# Editing a minibinder against a thioredoxin family protein

A phenylalanine sits on a loop of our target, a thioredoxin family protein from Pseudomonadota, and two helices of a 63-residue minibinder gather around it. Every structure and every verdict on binding here comes from prediction, not measurement.

Target sequence: MLCFNSLAESDFHHELAASTGPVLVMFGAPGCGTCRKVEKLLPQAVAGLVTGLYKVDVQQSMGLARAYEVFHLPALFLFVDGRYHAAIESEVTAVKMQQALEQALAAPPQDEP

Starting binder: QFSRRLERRIRRYLERAIEEGKDEEIKEARAFFYRLNGGDPEALRFFLRLVREAREEVRRRRR

The two are predicted to dock like this:
Amino acid sequence: MLCFNSLAESDFHHELAASTGPVLVMFGAPGCGTCRKVEKLLPQAVAGLVTGLYKVDVQQSMGLARAYEVFHLPALFLFVDGRYHAAIESEVTAVKMQQALEQALAAPPQDEP
Amino acid sequence: QFSRRLERRIRRYLERAIEEGKDEEIKEARAFFYRLNGGDPEALRFFLRLVREAREEVRRRRR
């Protein structure tokens, strides 16, 4: 079962650089109802598709949110082997997430913001 | 001031949200984007322009 690991500005780059395989990073906030729903649904929806899940609280890490050009919550980013791969825009269901992740992984990495 | 990549991502998000009738999510994204950019009026004007353009695009597709 995948569990979210919290990241903040101080450990974000170090922890992601140490990660292997495809991982998802979710930007969210405690007062965001959609974020709470996604946090509950995402581990099951992406089981077998990613090796790890991370979350960033934008209220504590506004600089990261700005650097990654976050404009709505929640926001999802795919990293592969410690490197930025893509922003993911998808409904959080097993079918939709599988389609989105497969498409992103088949394409070259996007430029990191 | 804002990258073309960000502009494209916002447009795609807005077009989908408009098609799905999710006006509250658009308002929340606008407020979040404005706050994230320090309450800069230029950020608000940028976002509102994209909303207007996305509504026009969705209207064009429905014809």
């Amino acid at each position: 079962m995948l569990c979210f690991n919290s990241l903040a500005e101080s450990d974000f780059h170090h922890e992601l650089a140490a990660s292997t395989g495809p991982v998802l990073v979710m930007f969210g906030a405690p007062g965001c109802g959609t974020c709470r729903k996604v946090e509950k649904l995402l581990p099951q929806a992406v089981a077998g598709l990613v090796t790890g899940l991370y979350k960033v609280d934008v209220q504590q890490s506004m600089g990261l949110a700005r650097a990654y050009e976050v404009f709505h919550l929640p926001a999802l980013f795919l990293f592969v082997d410690g490197r930025y791969h893509a922003a993911i825009e998808s409904e959080v269901t097993a079918v939709k997430m599988q389609q989105a992740l497969e498409q992103a992984l088949a394409a070259p990495p996007q430029d990191e913001p | 001031q804002f990258s073309r990549r960000l502009e494209r991502r916002i447009r795609r998000y807005l077009e989908r949200a408009i098609e799905e009738g999710k006006d509250e999510e658009i308002k929340e994204a606008r407020a979040f984007f404005y706050r994230l950019n320090g309450g800069d009026p230029e950020a608000l004007r940028f976002f509102l322009r994209l909303v207007r353009e996305a509504r026009e695009e969705v209207r064009r597709r429905r014809r």

That residue is the target's Phe71. The binder meets it with Leu6, Arg9, Ile10 and Tyr13 from helix 1, and Phe32 and Phe33 from helix 2. Each mutant is made from the running best, initially this starting design.

## R5M

Does R5M leave binding better or worse than in the running best?

Result: Worse, by prediction. The binder's Arg5, in helix 1, lies against target Asp111 and Pro113 and hydrogen-bonds to the Asp111 backbone. Methionine keeps none of this, and the salt bridge from binder Arg9 to target Glu89 also disappears. Either loss could be responsible, and Arg5 stays.

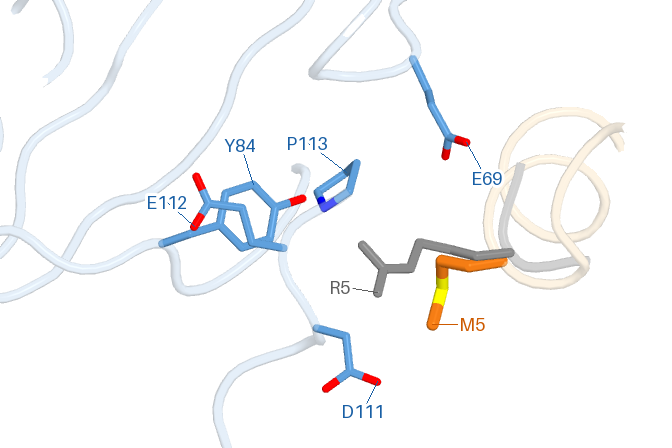
R5M, with the old side chain gray, the new one orange, and target residues including Glu69, Asp111 and Pro113 blue. The close-ups each come from a single predicted structure, whose polar contacts are dashed; some don't hold up in repeat predictions, and the text doesn't count them.

## R35K

Compared with the running best, does the R35K mutant have improved binding?

Result: No, predicted binding is on a par. The binder's Arg35, in helix 2, only grazes target Met62, and lysine makes no lasting contact. The charge is conserved and there seems little to lose. The edit is not kept.

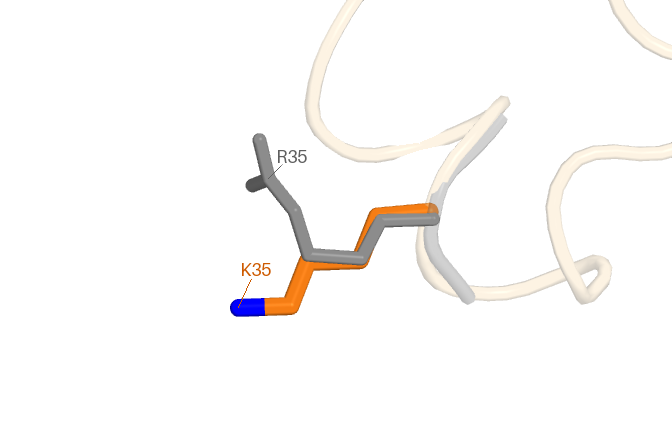
R35K, with no target residue near enough to draw.

## L6I

Were the binder to carry L6I, how would it fare?

Result: Likely worse than the running best. In helix 1, the binder's Leu6 rests against target Glu69 and Phe71, whereas isoleucine reaches only Glu69. The two are equally large, but isoleucine branches closer to the backbone, which may keep it from the ring. Leucine remains.

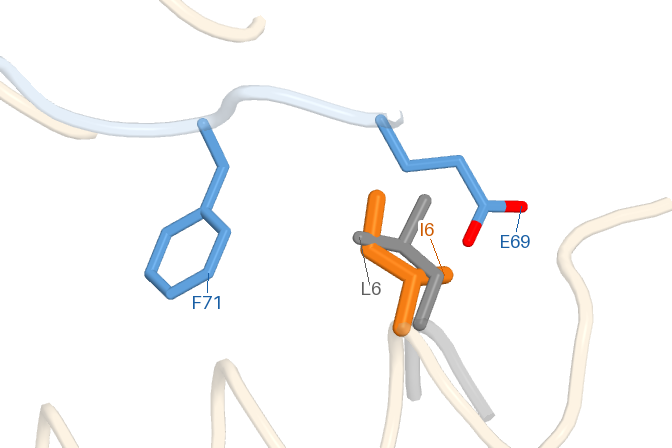
L6I beside target Glu69 and Phe71.

## S3N

Would S3N disrupt binding to the target?

Result: Yes, binding is predicted to weaken. The binder's Ser3, in the loop before helix 1, hydrogen-bonds to target Glu69, and so does asparagine. Elsewhere, binder Arg5 gains a salt bridge to Glu69, while binder Arg9 loses its bridge to target Glu89. The larger side chain perhaps shifts these charge pairs unfavorably, and serine stays.

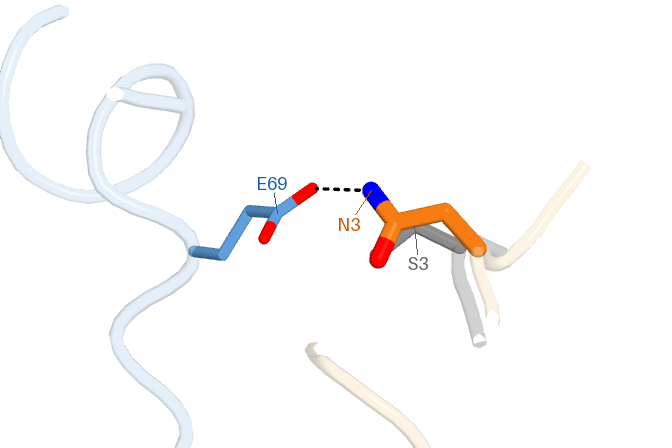
S3N beside target Glu69.

## R16N

Is binding better or worse with R16N?

Result: Neither; computed binding looks about equal. The binder's Arg16, in helix 1, forms a salt bridge with target Glu89, while the shorter, neutral asparagine finds no stable partner. This bridge appears dispensable, as charge pairs competing with water often are. The running best stands.

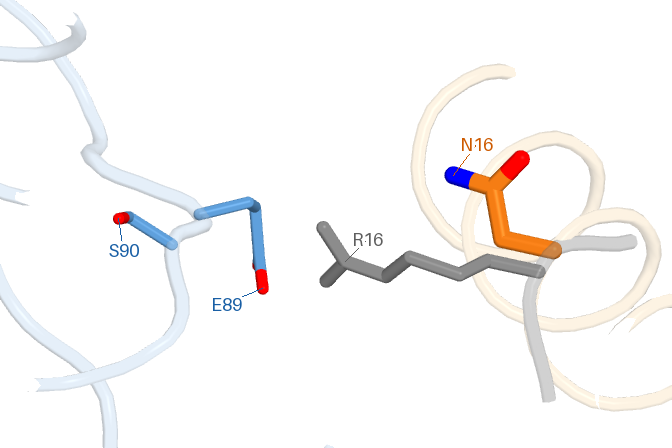
R16N near target Glu89 and Ser90.

## Y13W

Does the Y13W mutant improve on the running best?

Result: Yes, predicted binding improves. The binder's Tyr13, in helix 1, sits against target Phe71 and His72. Tryptophan keeps both contacts, extends to target Glu89 and hydrogen-bonds to His72. Its broader ring system and NH donor plausibly suit this loop better. Y13W is carried forward.

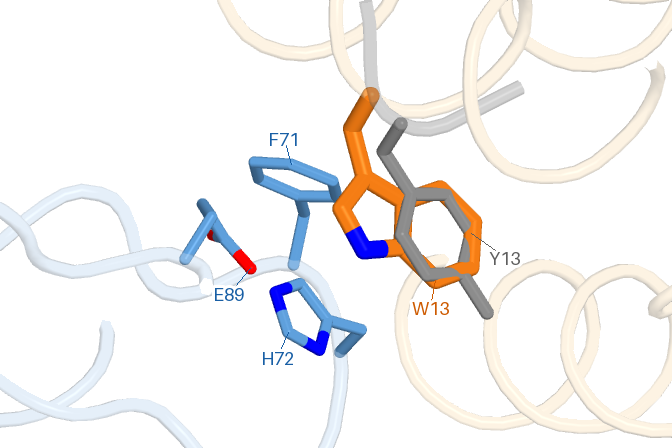
Y13W among target Phe71, His72 and Glu89.

## W13R + A29V + F32R + L36F

How would the binder fare carrying W13R + A29V + F32R + L36F?

Result: Likely far worse than the running best. Before the edits, binder Trp13 covers target Phe71 and His72. In binder helix 2, Ala29 meets target His72, Phe32 nestles among target Val58 and Val70 through Leu73, and Leu36 touches target Met62 and Arg66.

The mutant cannot be placed reliably, so its contacts are unknown. Charges replacing aromatic rings, or extra bulk in close quarters, could spoil the fit, but no single edit can be blamed. All are dropped.

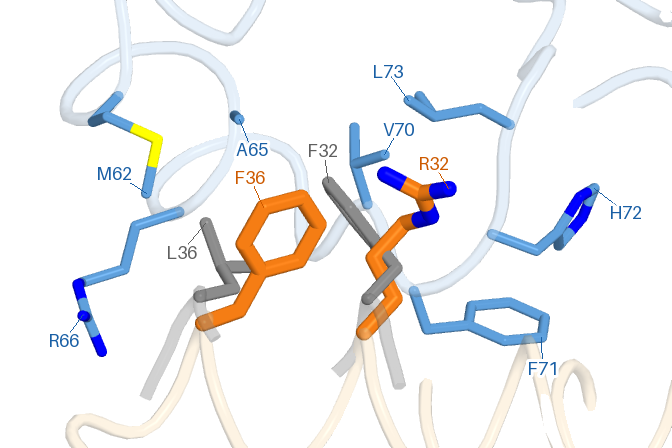
L36F and F32R with target Met62, Ala65, Arg66 and Val70 through Leu73.

## R16F

Would R16F disrupt binding?

Result: No, modelled binding looks undisturbed. With Trp13 in place, the binder's Arg16 merely brushes target Glu89, and phenylalanine settles against nothing on the target. As asparagine also makes little difference, this helix 1 position seems peripheral. Arginine is retained.

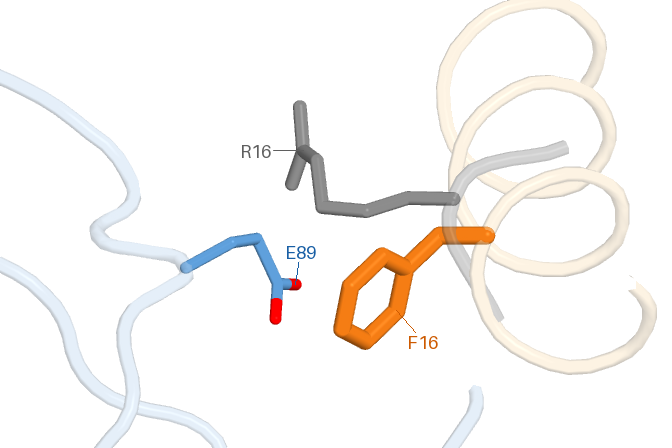
R16F near target Glu89.

## R5M with Trp13 present

Does R5M leave this running best binding better or worse?

Result: Neither; the prediction is about equal. Binder Arg5 here has a salt bridge to target Glu69 as well as its contacts with Asp111 and Pro113. Methionine gives these up, while binder Arg9 gains contact with target Ala87.

That gain may compensate. Also, Arg9 now has no bridge to target Glu89 to lose, which could explain why the same edit costs more in the starting design. R5M is not adopted.

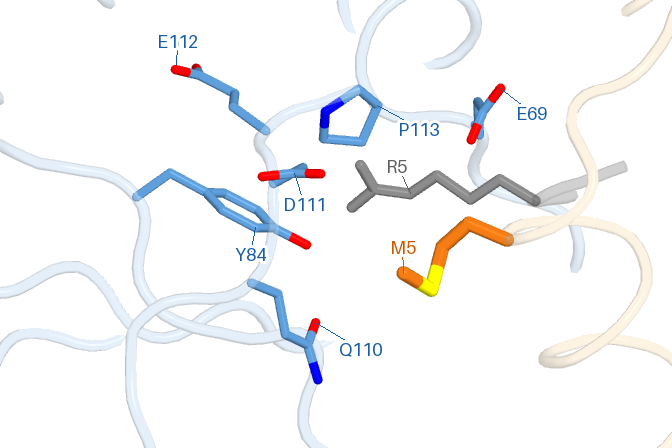
R5M with target Glu69, Tyr84 and Gln110 through Pro113.

## W13N

Compared with the running best, does the W13N mutant bind better?

Result: No, predicted binding declines sharply. At this helix 1 position, asparagine still touches target Phe71 but loses tryptophan's contacts with His72 and Glu89, hydrogen bond included. Binder Ala29 also parts from His72. A small polar group apparently cannot replace a broad aromatic face, and Trp13 stays.

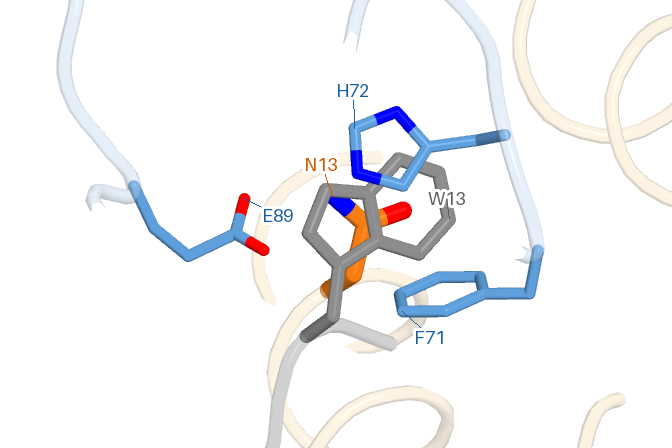
W13N among target Phe71, His72 and Glu89.

## I10K + W13K + K22Y + L36D

Were the binder to carry I10K + W13K + K22Y + L36D, how would it do?

Result: Likely far worse, with no dependable model of the complex. In the running best, binder Ile10 and Trp13 lie against target Phe71, binder Leu36 meets target Met62 and Arg66, and binder Lys22, in a loop, has no regular contact. Putting charges at the packing positions probably hurts, since burying a charge strips away its water. The individual effects cannot be separated, and none of the edits is kept.

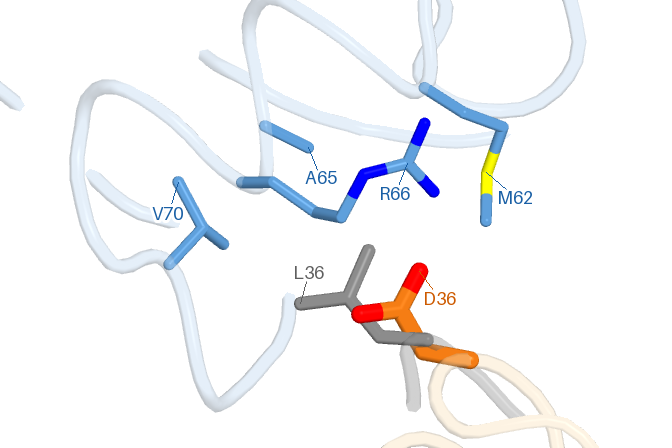
L36D, laid onto the earlier design's pose, with target Met62, Ala65, Arg66 and Val70.

## A29G

With A29G, is the binder's grip on the target tighter or looser than that of the running best?

Result: Much looser, by prediction. The binder's Ala29, in helix 2, presses against target His72, whereas glycine only skims Phe71. Removing the methyl group may leave a gap, and glycine's flexibility may also destabilize the helix. Alanine remains.

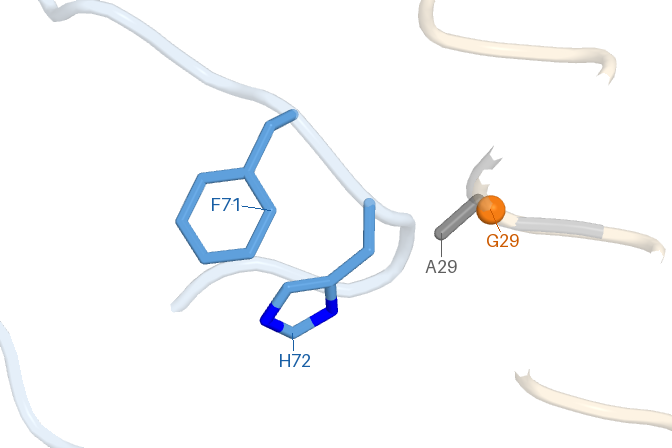
A29G beside target Phe71 and His72.

## L6R + R9W + E28Q + F32Y

Does the L6R + R9W + E28Q + F32Y mutant have improved binding?

Result: No, computed binding falls steeply. In helix 1 of the running best, Leu6 touches target Glu69, while Arg9 bonds to that residue's backbone and carboxylate and leans on target Phe71. In helix 2, Glu28 grazes target Thr34, and Phe32 lies between target Val58 and the Phe71 loop.

No trustworthy arrangement emerges for the mutant. Losing Arg9's polar bonds or pushing a hydroxyl into Phe32's largely nonpolar surroundings might explain this, but neither is tested alone. The running best stands.

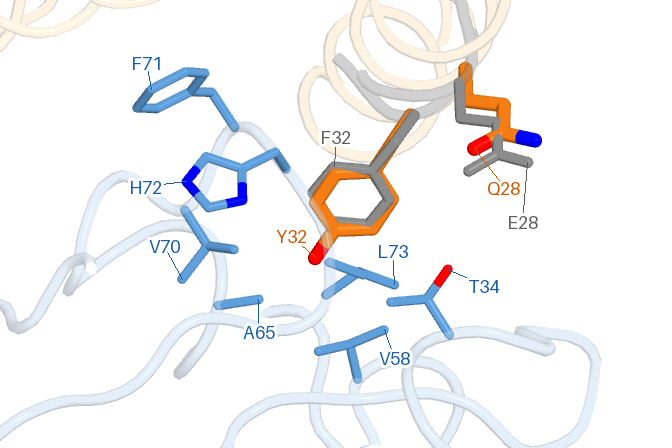
F32Y and E28Q with target residues including Thr34, Val58, Phe71 and His72.

## E28D

How would a binder with E28D fare?

Result: Likely on par with the running best. The binder's Glu28, in helix 2, scarcely reaches target Thr34, and aspartate, with the same charge but one carbon shorter, falls out of contact. That faint touch seems to contribute little, and the edit is left behind.

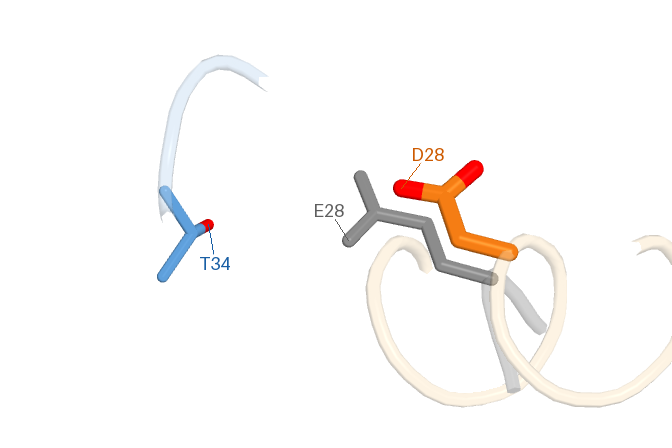
E28D near target Thr34.

## R35W

Would R35W disrupt binding to the target?

Result: No, it is predicted to enhance binding. Where the binder's Arg35 only brushes target Met62, tryptophan spreads from helix 2 across target Val58, Gln59 and Met62. A flat, mostly nonpolar ring seems to cover a patch that neither arginine nor lysine uses well. R35W joins Y13W in the running best.

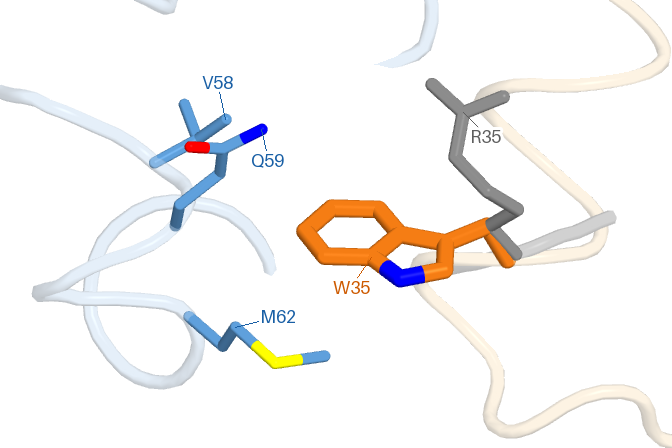
R35W with target Val58, Gln59 and Met62.

## E24R + K27E + N37H + R63Q

Does E24R + K27E + N37H + R63Q leave binding better or worse?

Result: Better, by prediction. In helix 2, the binder's new His37 rests against target Arg66, where Asn37 has no lasting contact. Binder positions 24 and 27, in the same helix, and 63, at the chain's end, hold no steady contact before or after. The histidine offers a visible explanation, but the other edits could act through charge or helix stability, so the credit belongs to the set. All are carried forward.

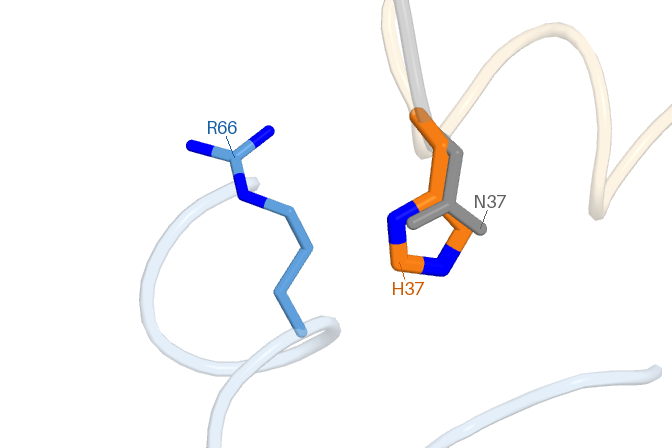
N37H beside target Arg66.

## What this target wants

The overall best design carries Y13W + E24R + K27E + R35W + N37H + R63Q. It is predicted to bind far better than the start, with a confidently modelled interface.

Final binder: QFSRRLERRIRRWLERAIEEGKDREIEEARAFFYWLHGGDPEALRFFLRLVREAREEVRRRRQ

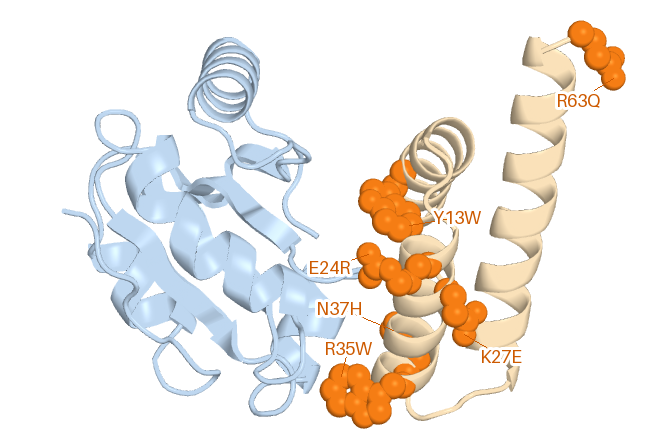
The final complex, with the target pale blue, the binder pale orange and side chains that differ from the start as orange spheres.

The predictions favor a close, largely nonpolar fit around the target's Phe71 and His72. At binder position 13, tryptophan does better than tyrosine and far better than asparagine. Its packing on those residues persists in the final model, though its hydrogen bond does not. Position 6 prefers leucine to isoleucine, and position 29 strongly prefers alanine to glycine. Binder Ile10, Phe32 and Phe33 complete the enclosure, although none is tested alone.

On the neighboring target surface, from Val58 to Arg66, the predictions favor tryptophan at binder position 35, alongside Leu36 and possibly His37. Polar links come from binder Ser3 and Arg9 to target Glu69, and from Arg9 to target Glu89. Binder positions 16 and 28 tolerate the single edits tried, while the value of Arg5 depends on the surrounding design.

The predictions argue against shrinking the side chains that meet target His72, and against sets of edits that put charges where the binder packs with nonpolar groups.